Target, 6,7-dimethyl-8-ribityllumazine synthase: MRFAIVRSRFNAPITQALLDGARRGFADAKIESDLVDDYEVPGAFELPVAALWLAQTKKYNAIVCLGCVVRGQTPHFEYVAREAARGIADVALRTGTPVMFGVLTTDTLEQAQARADAAGASASSHAEAQTRSNKGYEAAQSAVDMALLRRKFDI

Starting design, an antibody Fv with a heavy chain (HC) and a light chain (LC), each numbered sequentially from 1: VH: QVQLVQSGAEVVKPGASVKVSCKASGYTFTRNFIHWVRQAPGQGLEWIGSIFPKYNYKNYAQKFQGRATLTVDTSISTAYMELSRLRSDDTAVYYCTRVKWLEFYITDVWGKGTTVTVSS VL: DIVMTQTPLSLSVTPGQPASISCKSSQSLFNLYGPAQLSWYLQKPGQSPQSLIYKISNRFSGVPDRFSGSGSGTDFTLKISRVEAEDVGVYYCGQIDESTLTFGSGTKVEIK

The two are predicted to dock like this:
């Protein structure tokens, strides 16, 4: 199975950590690293169109979109976040290719950092570990799950 | 007070490497960028690259790709810039500078510079 | 790659008179995700650069109010309302994005 990751450049320290998490997620799911292709876009608003282009190639079993939008960084927070979520879902429905929403939309940058940390690195608590879970890791695991589910339908 | 303290002047021969250090204090080292900028005698400012310590996220100017290596030691809040295969036109003052990512995303604190002289 | 073009390359000013420095980018610095990250720096003789202005028009702490920045799109300006002897040096504009920092060529300001 082959996968694509589309990462937004805006908030690069966070989105790079999400990318690293996603690659760990694919590796833990036994996907060879050369079967995962990386692509970059300016920001979360561009994720849907890039996902559409990749889905239209028919080369990918699932696509992971990674981004980070924090309230207060841009006056456009509300519609950037909403359009990214709506557009990503629309691409999946239109193309039949699973497209995972690995975009952080948070009130603070610290909240985004906590969601981009290594999963399970803290030994303090289950609730704290989930708060610090890597959204990119989770998205990659879900991408594999959705790709396998789709395969059951022989589509 | 936020400070960036750089290592002392270096005189090196062509073909060798140099490693400049930049020790940070007075702020959270891991959550801000360090950028490296150089200035040859009589010339303007030239960007070399950047590093974000927490995620080891690095970028290099195309001119320095393959020659410059940026690293950090978070235990002592220190960033390093190594430049290999030195030439005479690498003679410059090398600066580290902090970029506050969270609030301004611009350069706000500069080191005093490290003079590197490449002499045959 | 964004190119930052400064004019003039040098400027000779009578003390107490205004000065104006232009910085033009090769492409719009418009950013859907935030304000343009256009900054101004001063390098006094024999010193490291110091930051003056961030986000086009915001002064850093300790920067006198005679310094002001303005502009949008591709065209940006630093103004000094009354040049003083301590203002001599080379002024740089700079653009920073998520991963790169690009400088203009510099404008040398001297006192007549």
């Amino acid at each position: 199975m082959r996968f694509a990751i589309v990462r937004s450049r805006f908030n690069a320290p966070i989105t790079q950590a999400l990318l690293d998490g996603a690659r760990r997620g694919f590796a833990d799911a036994k996907i060879e690293s050369d079967l995962v292709d990386d692509y970059e876009v300016p920001g979360a608003f561009e994720l849907p169109v890039a996902a559409l282009w990749l889905a239209q190639t028919k080369k990918y079993n699932a696509i992971v979109c990674l981004g980070c939008v924090v309230r207060g960084q841009t006056p456009h927070f509300e519609y950037v976040a909403r359009e990214a979520a709506r557009g990503i879902a629309d691409v999946a429905l239109r193309t039949g290719t699973p497209v995972m929403f690995g975009v952080l939309t948070t009130d603070t940058l610290e909240q985004a950092q906590a969601r981009a940390d290594a999963a399970g690195a803290s030994a303090s608590s289950h609730a704290e570990a989930q708060t610090r879970s890597n959204k990119g890791y989770e998205a990659a695991q879900s991408a594999v799950d959705m790709a396998l589910l789709r395969r059951k339908f022989d589509i | 007070q936020v400070q960036l303290v750089q290592s002392g002047a270096e005189v090196v021969k062509p073909g060798a490497s140099v490693k400049v250090s930049c020790k940070a204090s007075g702020y959270t080292f891991t959550r801000n960028f360090i950028h490296w900028v150089r200035q040859a005698p009589g010339q303007g400012l030239e960007w070399i690259g950047s590093i974000f310590p927490k995620y080891n996220y690095k970028n290099y100017a195309q001119k320095f790709q393959g020659r410059a290596t940026l690293t950090v030691d978070t235990s002592i809040s220190t960033a390093y810039m190594e430049l290999s295969r030195l030439r005479s036109d690498d003679t410059a003052v090398y600066y580290c500078t902090r970029v506050k990512w969270l609030e301004f995303y611009i350069t706000d604190v500069w080191g005093k510079g490290t003079t590197v002289t490449v002499s045959s | 790659d964004i190119v930052m073009t400064q004019t003039p390359l040098s400027l000779s000013v009578t003390p107490g008179q205004p000065a104006s420095i232009s910085c033009k980018s090769s492409q719009s610095l418009f950013n859907l995700y935030g304000p343009a990250q256009l900054s101004w720096y001063l390098q006094k003789p024999g010193q490291s650069p110091q930051s003056l202005i961030y986000k086009i028009s915001n002064r850093f702490s300790g920067v006198p109010d005679r310094f002001s920045g303005s502009g949008s799109g591709t065209d940006f300006t630093l103004k000094i309302s009354r040049v003083e002897a301590e203002d001599v040096g080379v002024y740089y504009c700079g653009q920073i994005d998520e991963s790169t920092l690009t400088f203009g060529s510099g404008t040398k300001v001297e006192i007549k």

Every structure and outcome below is computed by a structure prediction model, not measured, so whether any of these designs really binds is unknown.

## Mutant 1: LC CDR1

Q: In the starting design, the first parent sequence, LC Tyr33 packs against the target's Phe10, Gly43, Phe45 and Val80, and its side chain hydrogen-bonds to Glu46 and to the backbone of Phe45. LC Pro35 makes only slight contact with the target's Gln73. Does LC Tyr33Arg/LC Pro35Asn compromise predicted binding relative to the parent sequence?

A: Yes, the model expects weaker binding, and the parent sequence stays. Neither new side chain is placed confidently, so the contacts can't show why. One possible reason is that arginine gives up an aromatic ring that sits among largely nonpolar target residues.

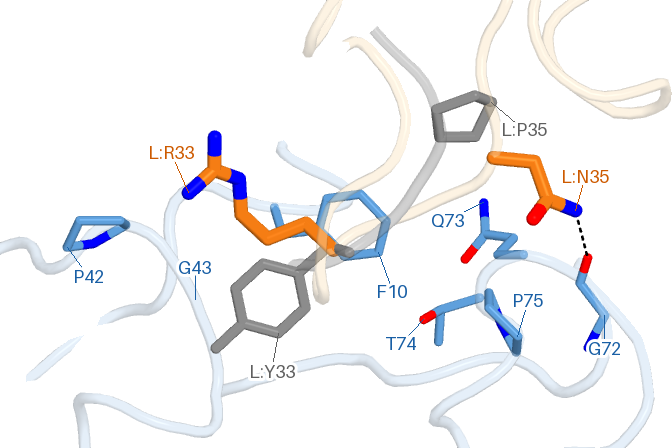
LC Tyr33Arg/LC Pro35Asn, with old side chains in gray, new ones in orange and target residues, including Phe10, Pro42, Gln73 and Thr74, in blue. Here and below, any dashes link polar atoms that lie close in one sampled model; a bond that most other predictions lack is treated as absent in the text.

## Mutant 2: LC CDR1

Q: LC Leu32 packs on the target's Phe45, His76, Tyr79 and Val80, and its backbone hydrogen-bonds to Thr74. LC Gly34 lightly touches Gln73 and Thr74. Does LC Leu32Gly/LC Gly34Val improve complementarity at the interface with the target?

A: No, predicted binding worsens, and the parent sequence is kept. The model gives no reliable position for either new residue. Glycine has no side chain to replace leucine's nonpolar packing, which probably contributes, though the two substitutions can't be separated.

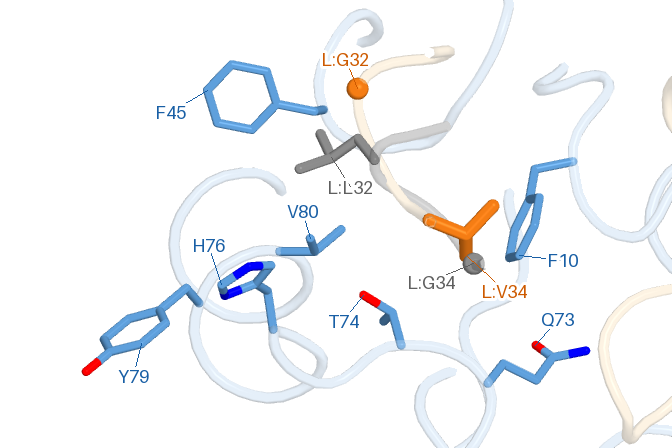
LC Leu32Gly/LC Gly34Val, with the target's Phe45, His76, Tyr79 and Val80 among the residues drawn.

## Mutant 3: LC CDR1

Q: LC Leu32 is tested again, this time alone, with the same contacts in the parent sequence. LC Leu32Phe: keep or toss, binding-wise?

A: Keep; predicted binding improves, and this mutant becomes the parent sequence. Phe32 packs on the target's His76 and Val80, while neighboring LC Tyr33 gains packing on Glu46. The list of contacts at position 32 is actually shorter, so it doesn't explain the gain. An aromatic ring beside His76 may help.

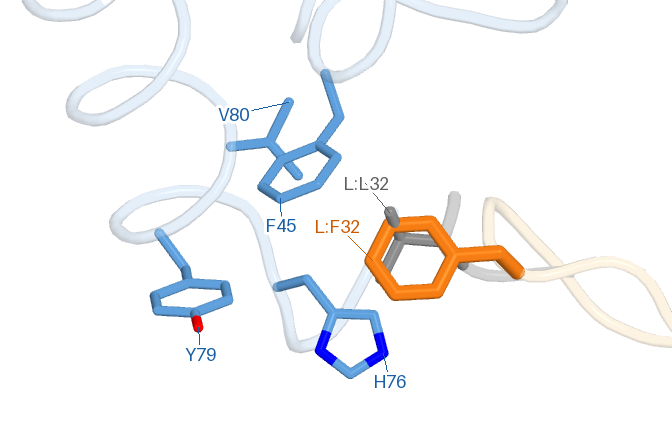
LC Leu32Phe, with the target's Phe45, His76, Tyr79 and Val80.

## Mutant 4: LC CDR1

Q: LC Phe32 now packs on the target's His76 and Val80. LC Tyr33 packs on Phe10, Gly43, Glu46 and Val80, with side-chain hydrogen bonds to Glu46 and the backbone of Phe45. Does LC Phe32Tyr/LC Tyr33Trp compromise predicted binding relative to the parent sequence?

A: Yes, severely, according to the model, so the parent sequence stands. Both positions remain aromatic, yet neither new side chain settles into a dependable placement. The contacts therefore offer no explanation, and the blame can't be divided.

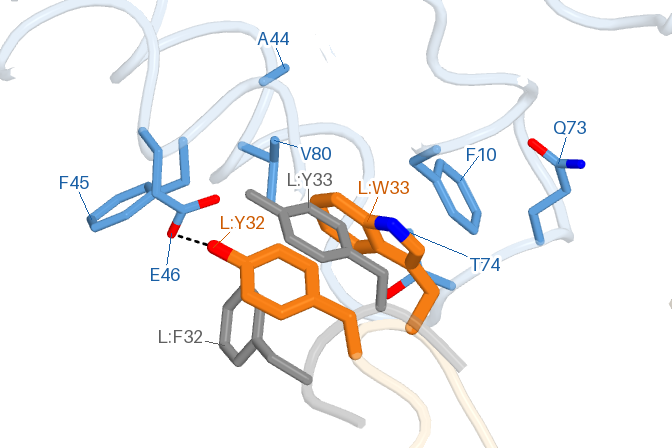
LC Phe32Tyr/LC Tyr33Trp, with the target's Phe10, Phe45, Glu46, Thr74 and Val80 among the residues drawn.

## Mutant 5: HC CDR2 and LC CDR1

Q: HC Tyr55 packs on the target's Pro13 and Ala17 and hydrogen-bonds to Asp117. LC Phe32 packs on His76 and Val80. Does HC Tyr55Trp/LC Phe32Gln improve complementarity at the interface with the target?

A: No, predicted binding becomes much worse, and the parent sequence is retained. The new contacts are too uncertain to read. Polar glutamine is a less natural partner for Val80 than phenylalanine, but tryptophan could equally be at fault.

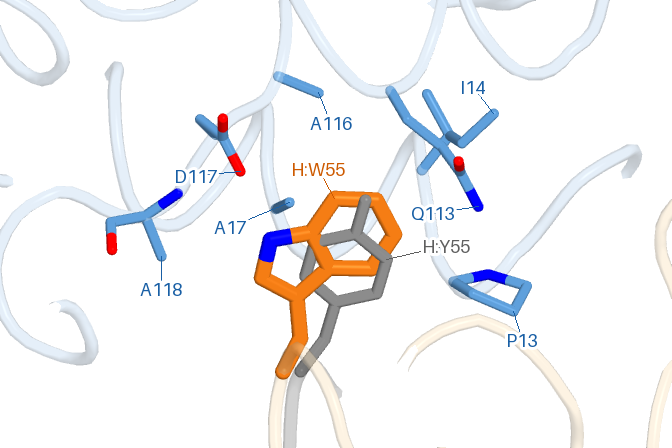
HC Tyr55Trp, with the target's Pro13, Ala17, Gln113 and Asp117 among the residues drawn.

## Mutant 6: HC CDR2 and LC CDR1

Q: HC Phe52 packs on the target's Pro13, and HC Lys54 forms a salt bridge with Asp117. LC Tyr33 keeps its packing and its hydrogen bonds to Glu46 and the backbone of Phe45. HC Phe52Met/HC Lys54Phe/LC Tyr33Phe: keep or toss, binding-wise?

A: Toss; predicted binding worsens greatly, and the parent sequence is unchanged. None of the three replacements has a trustworthy pose. Even so, phenylalanine can supply neither the charge of Lys54 nor the hydroxyl of Tyr33, so lost polar contacts are a plausible cause.

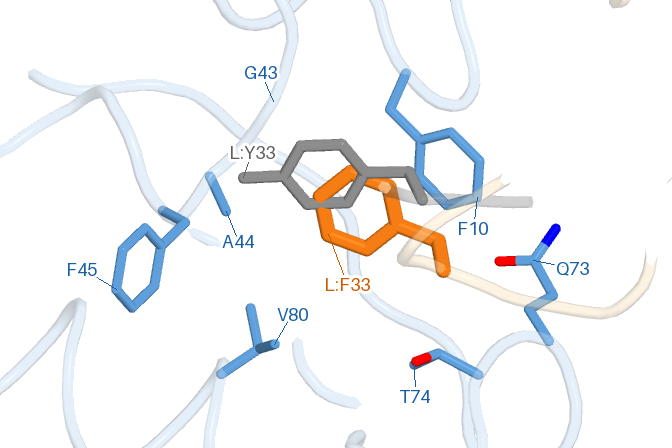
LC Tyr33Phe, with the target's Phe10, Gly43, Phe45 and Val80 among the residues drawn.

## Mutant 7: HC CDR2

Q: HC Lys54 holds its salt bridge with the target's Asp117. Next to it, HC Tyr55 packs on Pro13 and Ala17 and hydrogen-bonds to Asp117. Does HC Lys54Tyr/HC Tyr55Phe compromise predicted binding relative to the parent sequence?

A: No, it's a predicted improvement, and both substitutions carry forward. Tyr54 packs on Gln113 and Asp117 and hydrogen-bonds to Asp117. Phe55 reaches Pro13, Ile14, Ala17, Gln113 and Ala116. A nonpolar ring probably suits that mostly nonpolar patch, though the pair is only tested together.

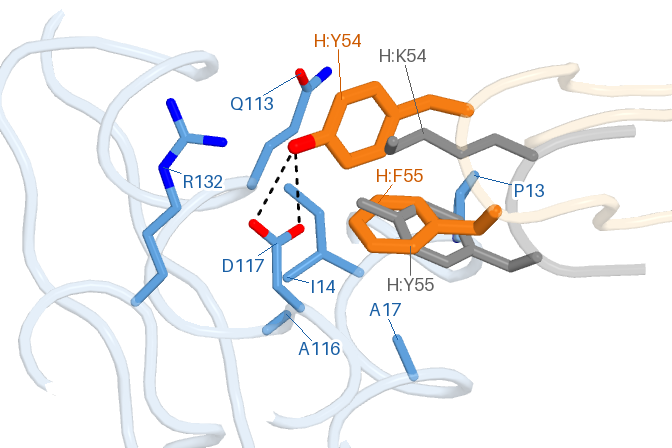
HC Lys54Tyr/HC Tyr55Phe, with the target's Pro13, Ile14, Ala17, Gln113 and Asp117 among the residues drawn.

## Mutant 8: HC CDR2 and LC CDR1

Q: HC Tyr54 packs on the target's Gln113 and Asp117 and hydrogen-bonds to Asp117. LC Tyr33 packs on Phe10, Gly43, Phe45 and Val80, with hydrogen bonds to Glu46 and the backbones of Ala44 and Phe45. Does HC Tyr54Arg/LC Tyr33Ser improve complementarity at the interface with the target?

A: No, the model predicts far worse binding, so neither substitution is adopted. Arg54 is well engaged, with a salt bridge to Asp117 and packing and a hydrogen bond to Gln113. Ser33 keeps only Phe10, and LC Phe32 loses Val80. The small serine likely accounts for much of the damage, although this mutant doesn't isolate it.

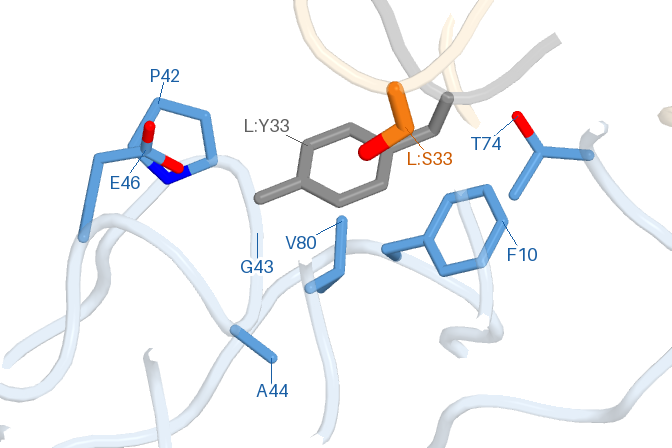
LC Tyr33Ser, with the target's Phe10, Gly43, Glu46 and Val80 among the residues drawn.

## Mutant 9: HC CDR2 and CDR3

Q: HC Tyr57 packs on the target's Ala12, Pro13 and Gln16. HC Tyr105 has no steady target contact. HC Tyr57Met/HC Tyr105Leu: keep or toss, binding-wise?

A: Toss; predicted binding drops sharply, and the parent sequence remains. Both new residues are poorly resolved. Losing the aromatic ring at position 57 is one candidate cause, since Tyr105 wasn't touching the target, but an indirect effect of Tyr105Leu can't be excluded.

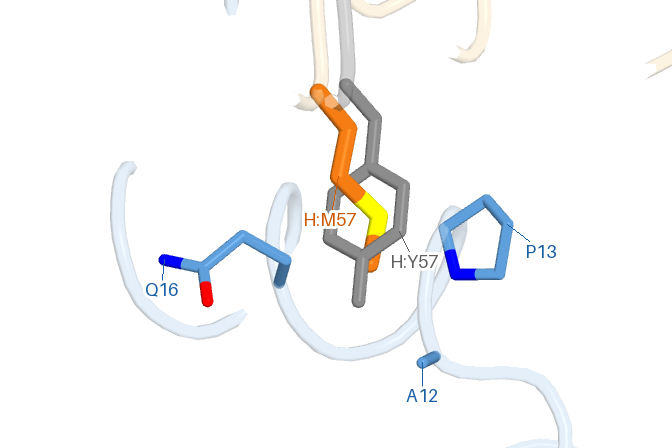
HC Tyr57Met, with the target's Ala12, Pro13 and Gln16.

## Mutant 10: HC CDR2 and CDR3

Q: HC Phe55 packs on the target's Pro13, Ile14, Ala17, Gln113 and Ala116. HC Trp101 packs on Asn11, Pro13, Ile14 and Leu109. Does HC Phe55His/HC Trp101Gln compromise predicted binding relative to the parent sequence?

A: Yes, by a wide margin in the model, and the parent sequence is kept. His55 retains only Ala17, and Gln101 only Leu109. HC Tyr54 and HC Tyr57 also lose packing, on Gln113 and Pro13 respectively, while HC Arg31 gains some on Gln113. Two more polar side chains probably fill this nonpolar surface poorly.

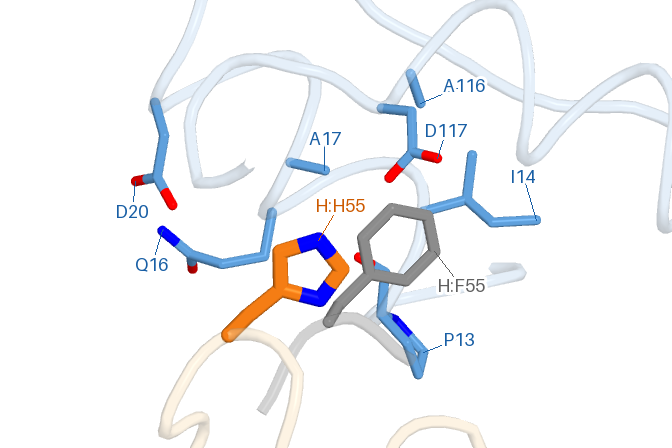
HC Phe55His, with the target's Pro13, Ile14, Ala17 and Ala116 among the residues drawn.

## Mutant 11: HC CDR1, HC CDR3 and LC CDR3

Q: HC Arg31 packs on the target's Glu110 and forms a salt bridge with it. HC Trp101 packs on Asn11, Pro13, Ile14 and Leu109, and LC Glu98 packs on Arg9. Does HC Arg31His/HC Trp101Asn/LC Glu98Ala improve complementarity at the interface with the target?

A: No, binding is predicted to worsen, and the parent sequence holds. His31 still packs on Glu110 but without the salt bridge, and Asn101 and Ala98 have no steady contact. HC Phe104 picks up Leu109. The loss of tryptophan's large nonpolar surface is a likely factor, but three changes are mixed here.

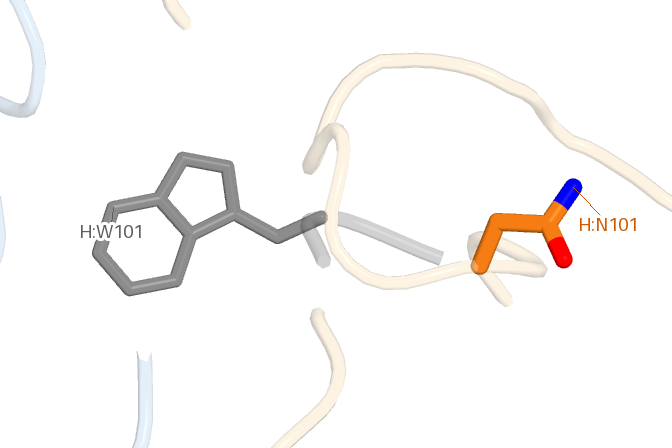
HC Trp101Asn, with the old binder laid onto the new pose and no target residue close enough to be drawn.

## Mutant 12: HC CDR2 and CDR3

Q: HC Tyr57 packs on the target's Ala12, Pro13 and Gln16, and HC Phe104 packs on Gln73. HC Tyr57Leu/HC Phe104Trp: keep or toss, binding-wise?

A: Toss; predicted binding is far worse, and the parent sequence continues. The model is unsure where either new side chain goes. As with methionine, leucine removes the ring at position 57, which may matter, but the change at 104 clouds the comparison.

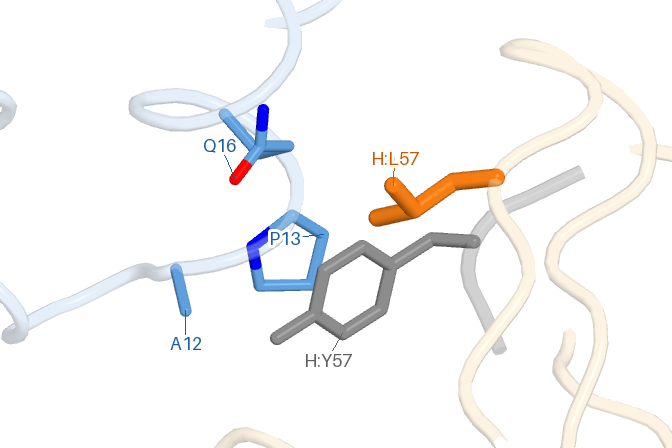
HC Tyr57Leu, with the target's Ala12, Pro13 and Gln16.

## Mutant 13: HC CDR3 and LC CDR1

Q: HC Leu102 packs on the target's Leu109, HC Ile106 has no steady contact, and LC Gly34 grazes Gln73 and Thr74. Does HC Leu102Ser/HC Ile106Gly/LC Gly34Ala compromise predicted binding relative to the parent sequence?

A: No, the model sees an improvement, and all three substitutions enter the parent sequence. Ser102 packs on Gln73, Gly106 still touches nothing steadily, and Ala34 lightly meets Phe10. HC Arg31 gains packing on Gln113, and LC Tyr33 on Pro42. Polar serine may suit polar Gln73, but no single change can claim the gain.

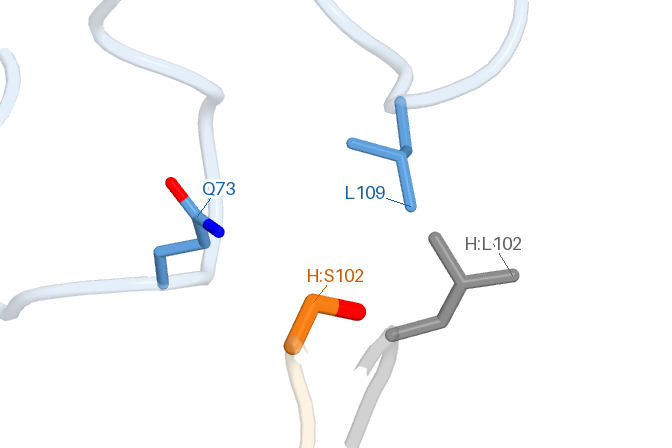
HC Leu102Ser, with the target's Gln73 and Leu109.

## Mutant 14: HC CDR2 and LC CDR1

Q: HC Tyr54 packs on the target's Gln113 and hydrogen-bonds to Asp117. LC Tyr33 packs on Phe10, Pro42, Gly43, Phe45, Glu46 and Val80, with hydrogen bonds to Glu46 and the backbone of Phe45. Does HC Tyr54Lys/LC Tyr33Lys improve complementarity at the interface with the target?

A: No, predicted binding worsens greatly, so the parent sequence stays. Lys54 makes a salt bridge with Asp117 and packs on Gln113, but Lys33 keeps only Phe10. LC Glu98 gains a hydrogen bond to the backbone of Ala12, and HC Arg31 loses one to Gln113. The lost contacts at LC 33 are the likeliest reason.

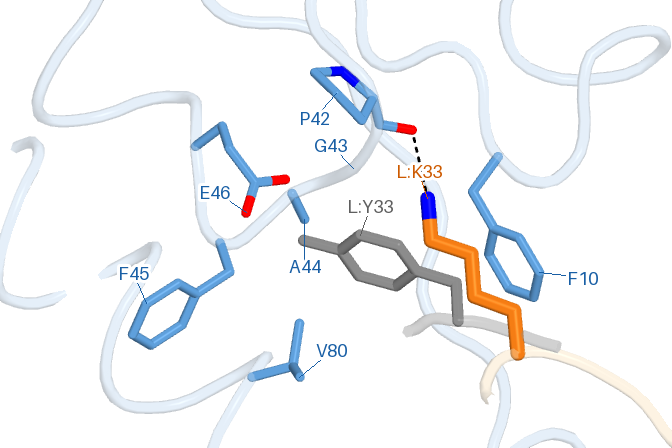
LC Tyr33Lys, with the target's Phe10, Pro42, Phe45, Glu46 and Val80 among the residues drawn.

## Mutant 15: LC CDR1

Q: LC Phe32 packs on the target's His76 and Val80, and LC Ala34 brushes Phe10. LC Phe32Trp/LC Ala34Asp: keep or toss, binding-wise?

A: Toss; binding is predicted to worsen, and the parent sequence is unchanged. Yet the contacts look richer. Trp32 packs on Phe45, His76, Tyr79 and Val80 and hydrogen-bonds to His76, Asp34 packs on Phe10, and LC Glu98 gains a hydrogen bond to the backbone of Ala12. Nothing in these contacts explains the decline.

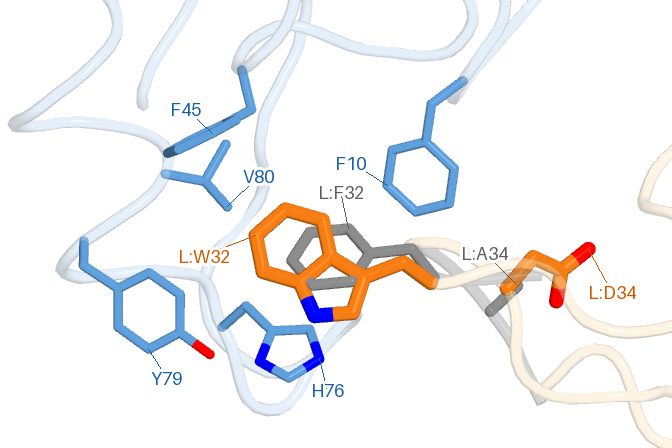
LC Phe32Trp/LC Ala34Asp, with the target's Phe10, Phe45, His76, Tyr79 and Val80.

## Mutant 16: HC CDR1 and CDR2

Q: HC Arg31 packs on the target's Glu110 and Gln113, with a salt bridge to the first and a hydrogen bond to the second. HC Tyr54 packs on Gln113 and hydrogen-bonds to Asp117. Does HC Arg31Ser/HC Tyr54Arg compromise predicted binding relative to the parent sequence?

A: No, it's a predicted improvement, and both substitutions are carried forward. Ser31 makes only marginal contact with Glu110 and Gln113, but Arg54 forms salt bridges with both Glu110 and Asp117 and packs on Gln113. One positive charge serving two acidic residues is a reasonable explanation, though the substitutions aren't tested separately.

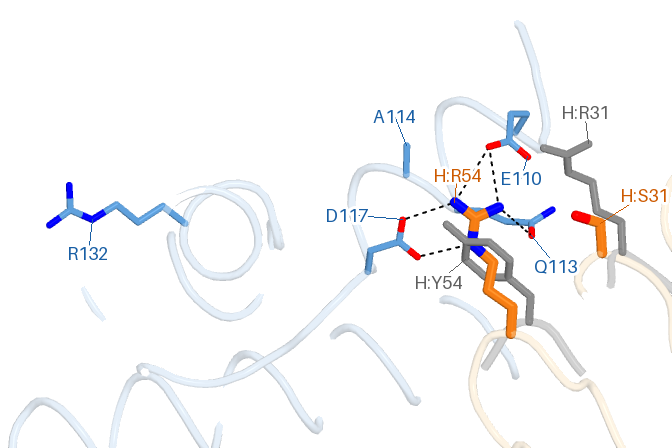
HC Arg31Ser/HC Tyr54Arg, with the target's Glu110, Gln113 and Asp117 among the residues drawn.

## Mutant 17: HC CDR1 and CDR3

Q: HC Phe33 packs on the target's Pro13, and HC Trp101 packs on Asn11, Pro13, Ile14 and Leu109. Does HC Phe33Val/HC Trp101Phe improve complementarity at the interface with the target?

A: No, predicted binding worsens, and the parent sequence is kept. Val33 has no steady contact, and Phe101 holds Pro13, Ile14 and Leu109 but loses Asn11. Smaller side chains at both positions probably leave less packing, with the shares unresolved.

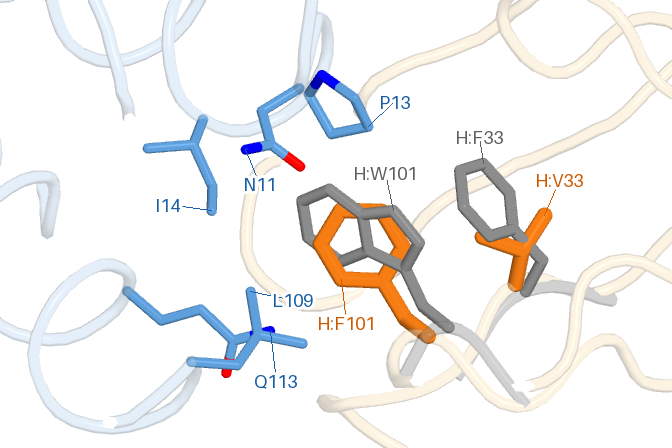
HC Phe33Val/HC Trp101Phe, with the target's Asn11, Pro13, Ile14 and Leu109 among the residues drawn.

## The final design

The best design is the parent sequence left by HC Arg31Ser/HC Tyr54Arg. It is predicted to bind far better than the starting design, and its modelled interface is confident. It differs from the start by HC Arg31Ser, Lys54Arg, Tyr55Phe, Leu102Ser and Ile106Gly, and by LC Leu32Phe and Gly34Ala.

Final design: VH: QVQLVQSGAEVVKPGASVKVSCKASGYTFTSNFIHWVRQAPGQGLEWIGSIFPRFNYKNYAQKFQGRATLTVDTSISTAYMELSRLRSDDTAVYYCTRVKWSEFYGTDVWGKGTTVTVSS VL: DIVMTQTPLSLSVTPGQPASISCKSSQSLFNFYAPAQLSWYLQKPGQSPQSLIYKISNRFSGVPDRFSGSGSGTDFTLKISRVEAEDVGVYYCGQIDESTLTFGSGTKVEIK

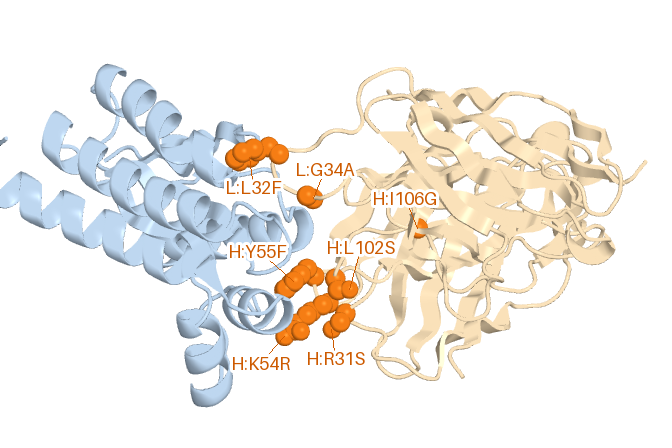
The whole final complex, with the target in pale blue, the binder in pale orange, and the side chains that differ from the start as orange spheres.

## What this target wants from a binder

The predictions favor a heavy chain that covers the target's nonpolar patch around Pro13, Ile14, Ala17 and Leu109 with aromatic side chains: Phe33, Phe52, Phe55, Tyr57 and Trp101. Every replacement tried for the tyrosine at 57 or the tryptophan at 101 sits in a losing mutant, as do the single replacements tried at 33 and 52. At 55, phenylalanine arrives in a winning pair, while tryptophan and histidine appear only in losing mutants.

Beside that patch, HC 54 faces the acidic Asp117 and Glu110. Arginine is the predicted best there, but tyrosine also serves in a winning mutant, so charge is not the only workable answer.

On the light chain, the predictions favor Tyr33, which combines ring packing with hydrogen bonds to Glu46 and the backbone of Phe45. Arginine, tryptophan, phenylalanine, serine and lysine all lose there, always alongside other substitutions. Next to it, Phe32 has the clearest support, because Leu32Phe is the only substitution tested alone. A small residue seems to suit position 34, where alanine is in the final design and valine and aspartate appear in losing mutants. Glu98 is worth keeping, on thinner evidence.

What to avoid, on these predictions, is shrinking the aromatic residues or making them more polar, and removing the hydroxyl or the ring at LC 33. More contacts alone are not a safe guide either, as the tryptophan at LC 32 shows.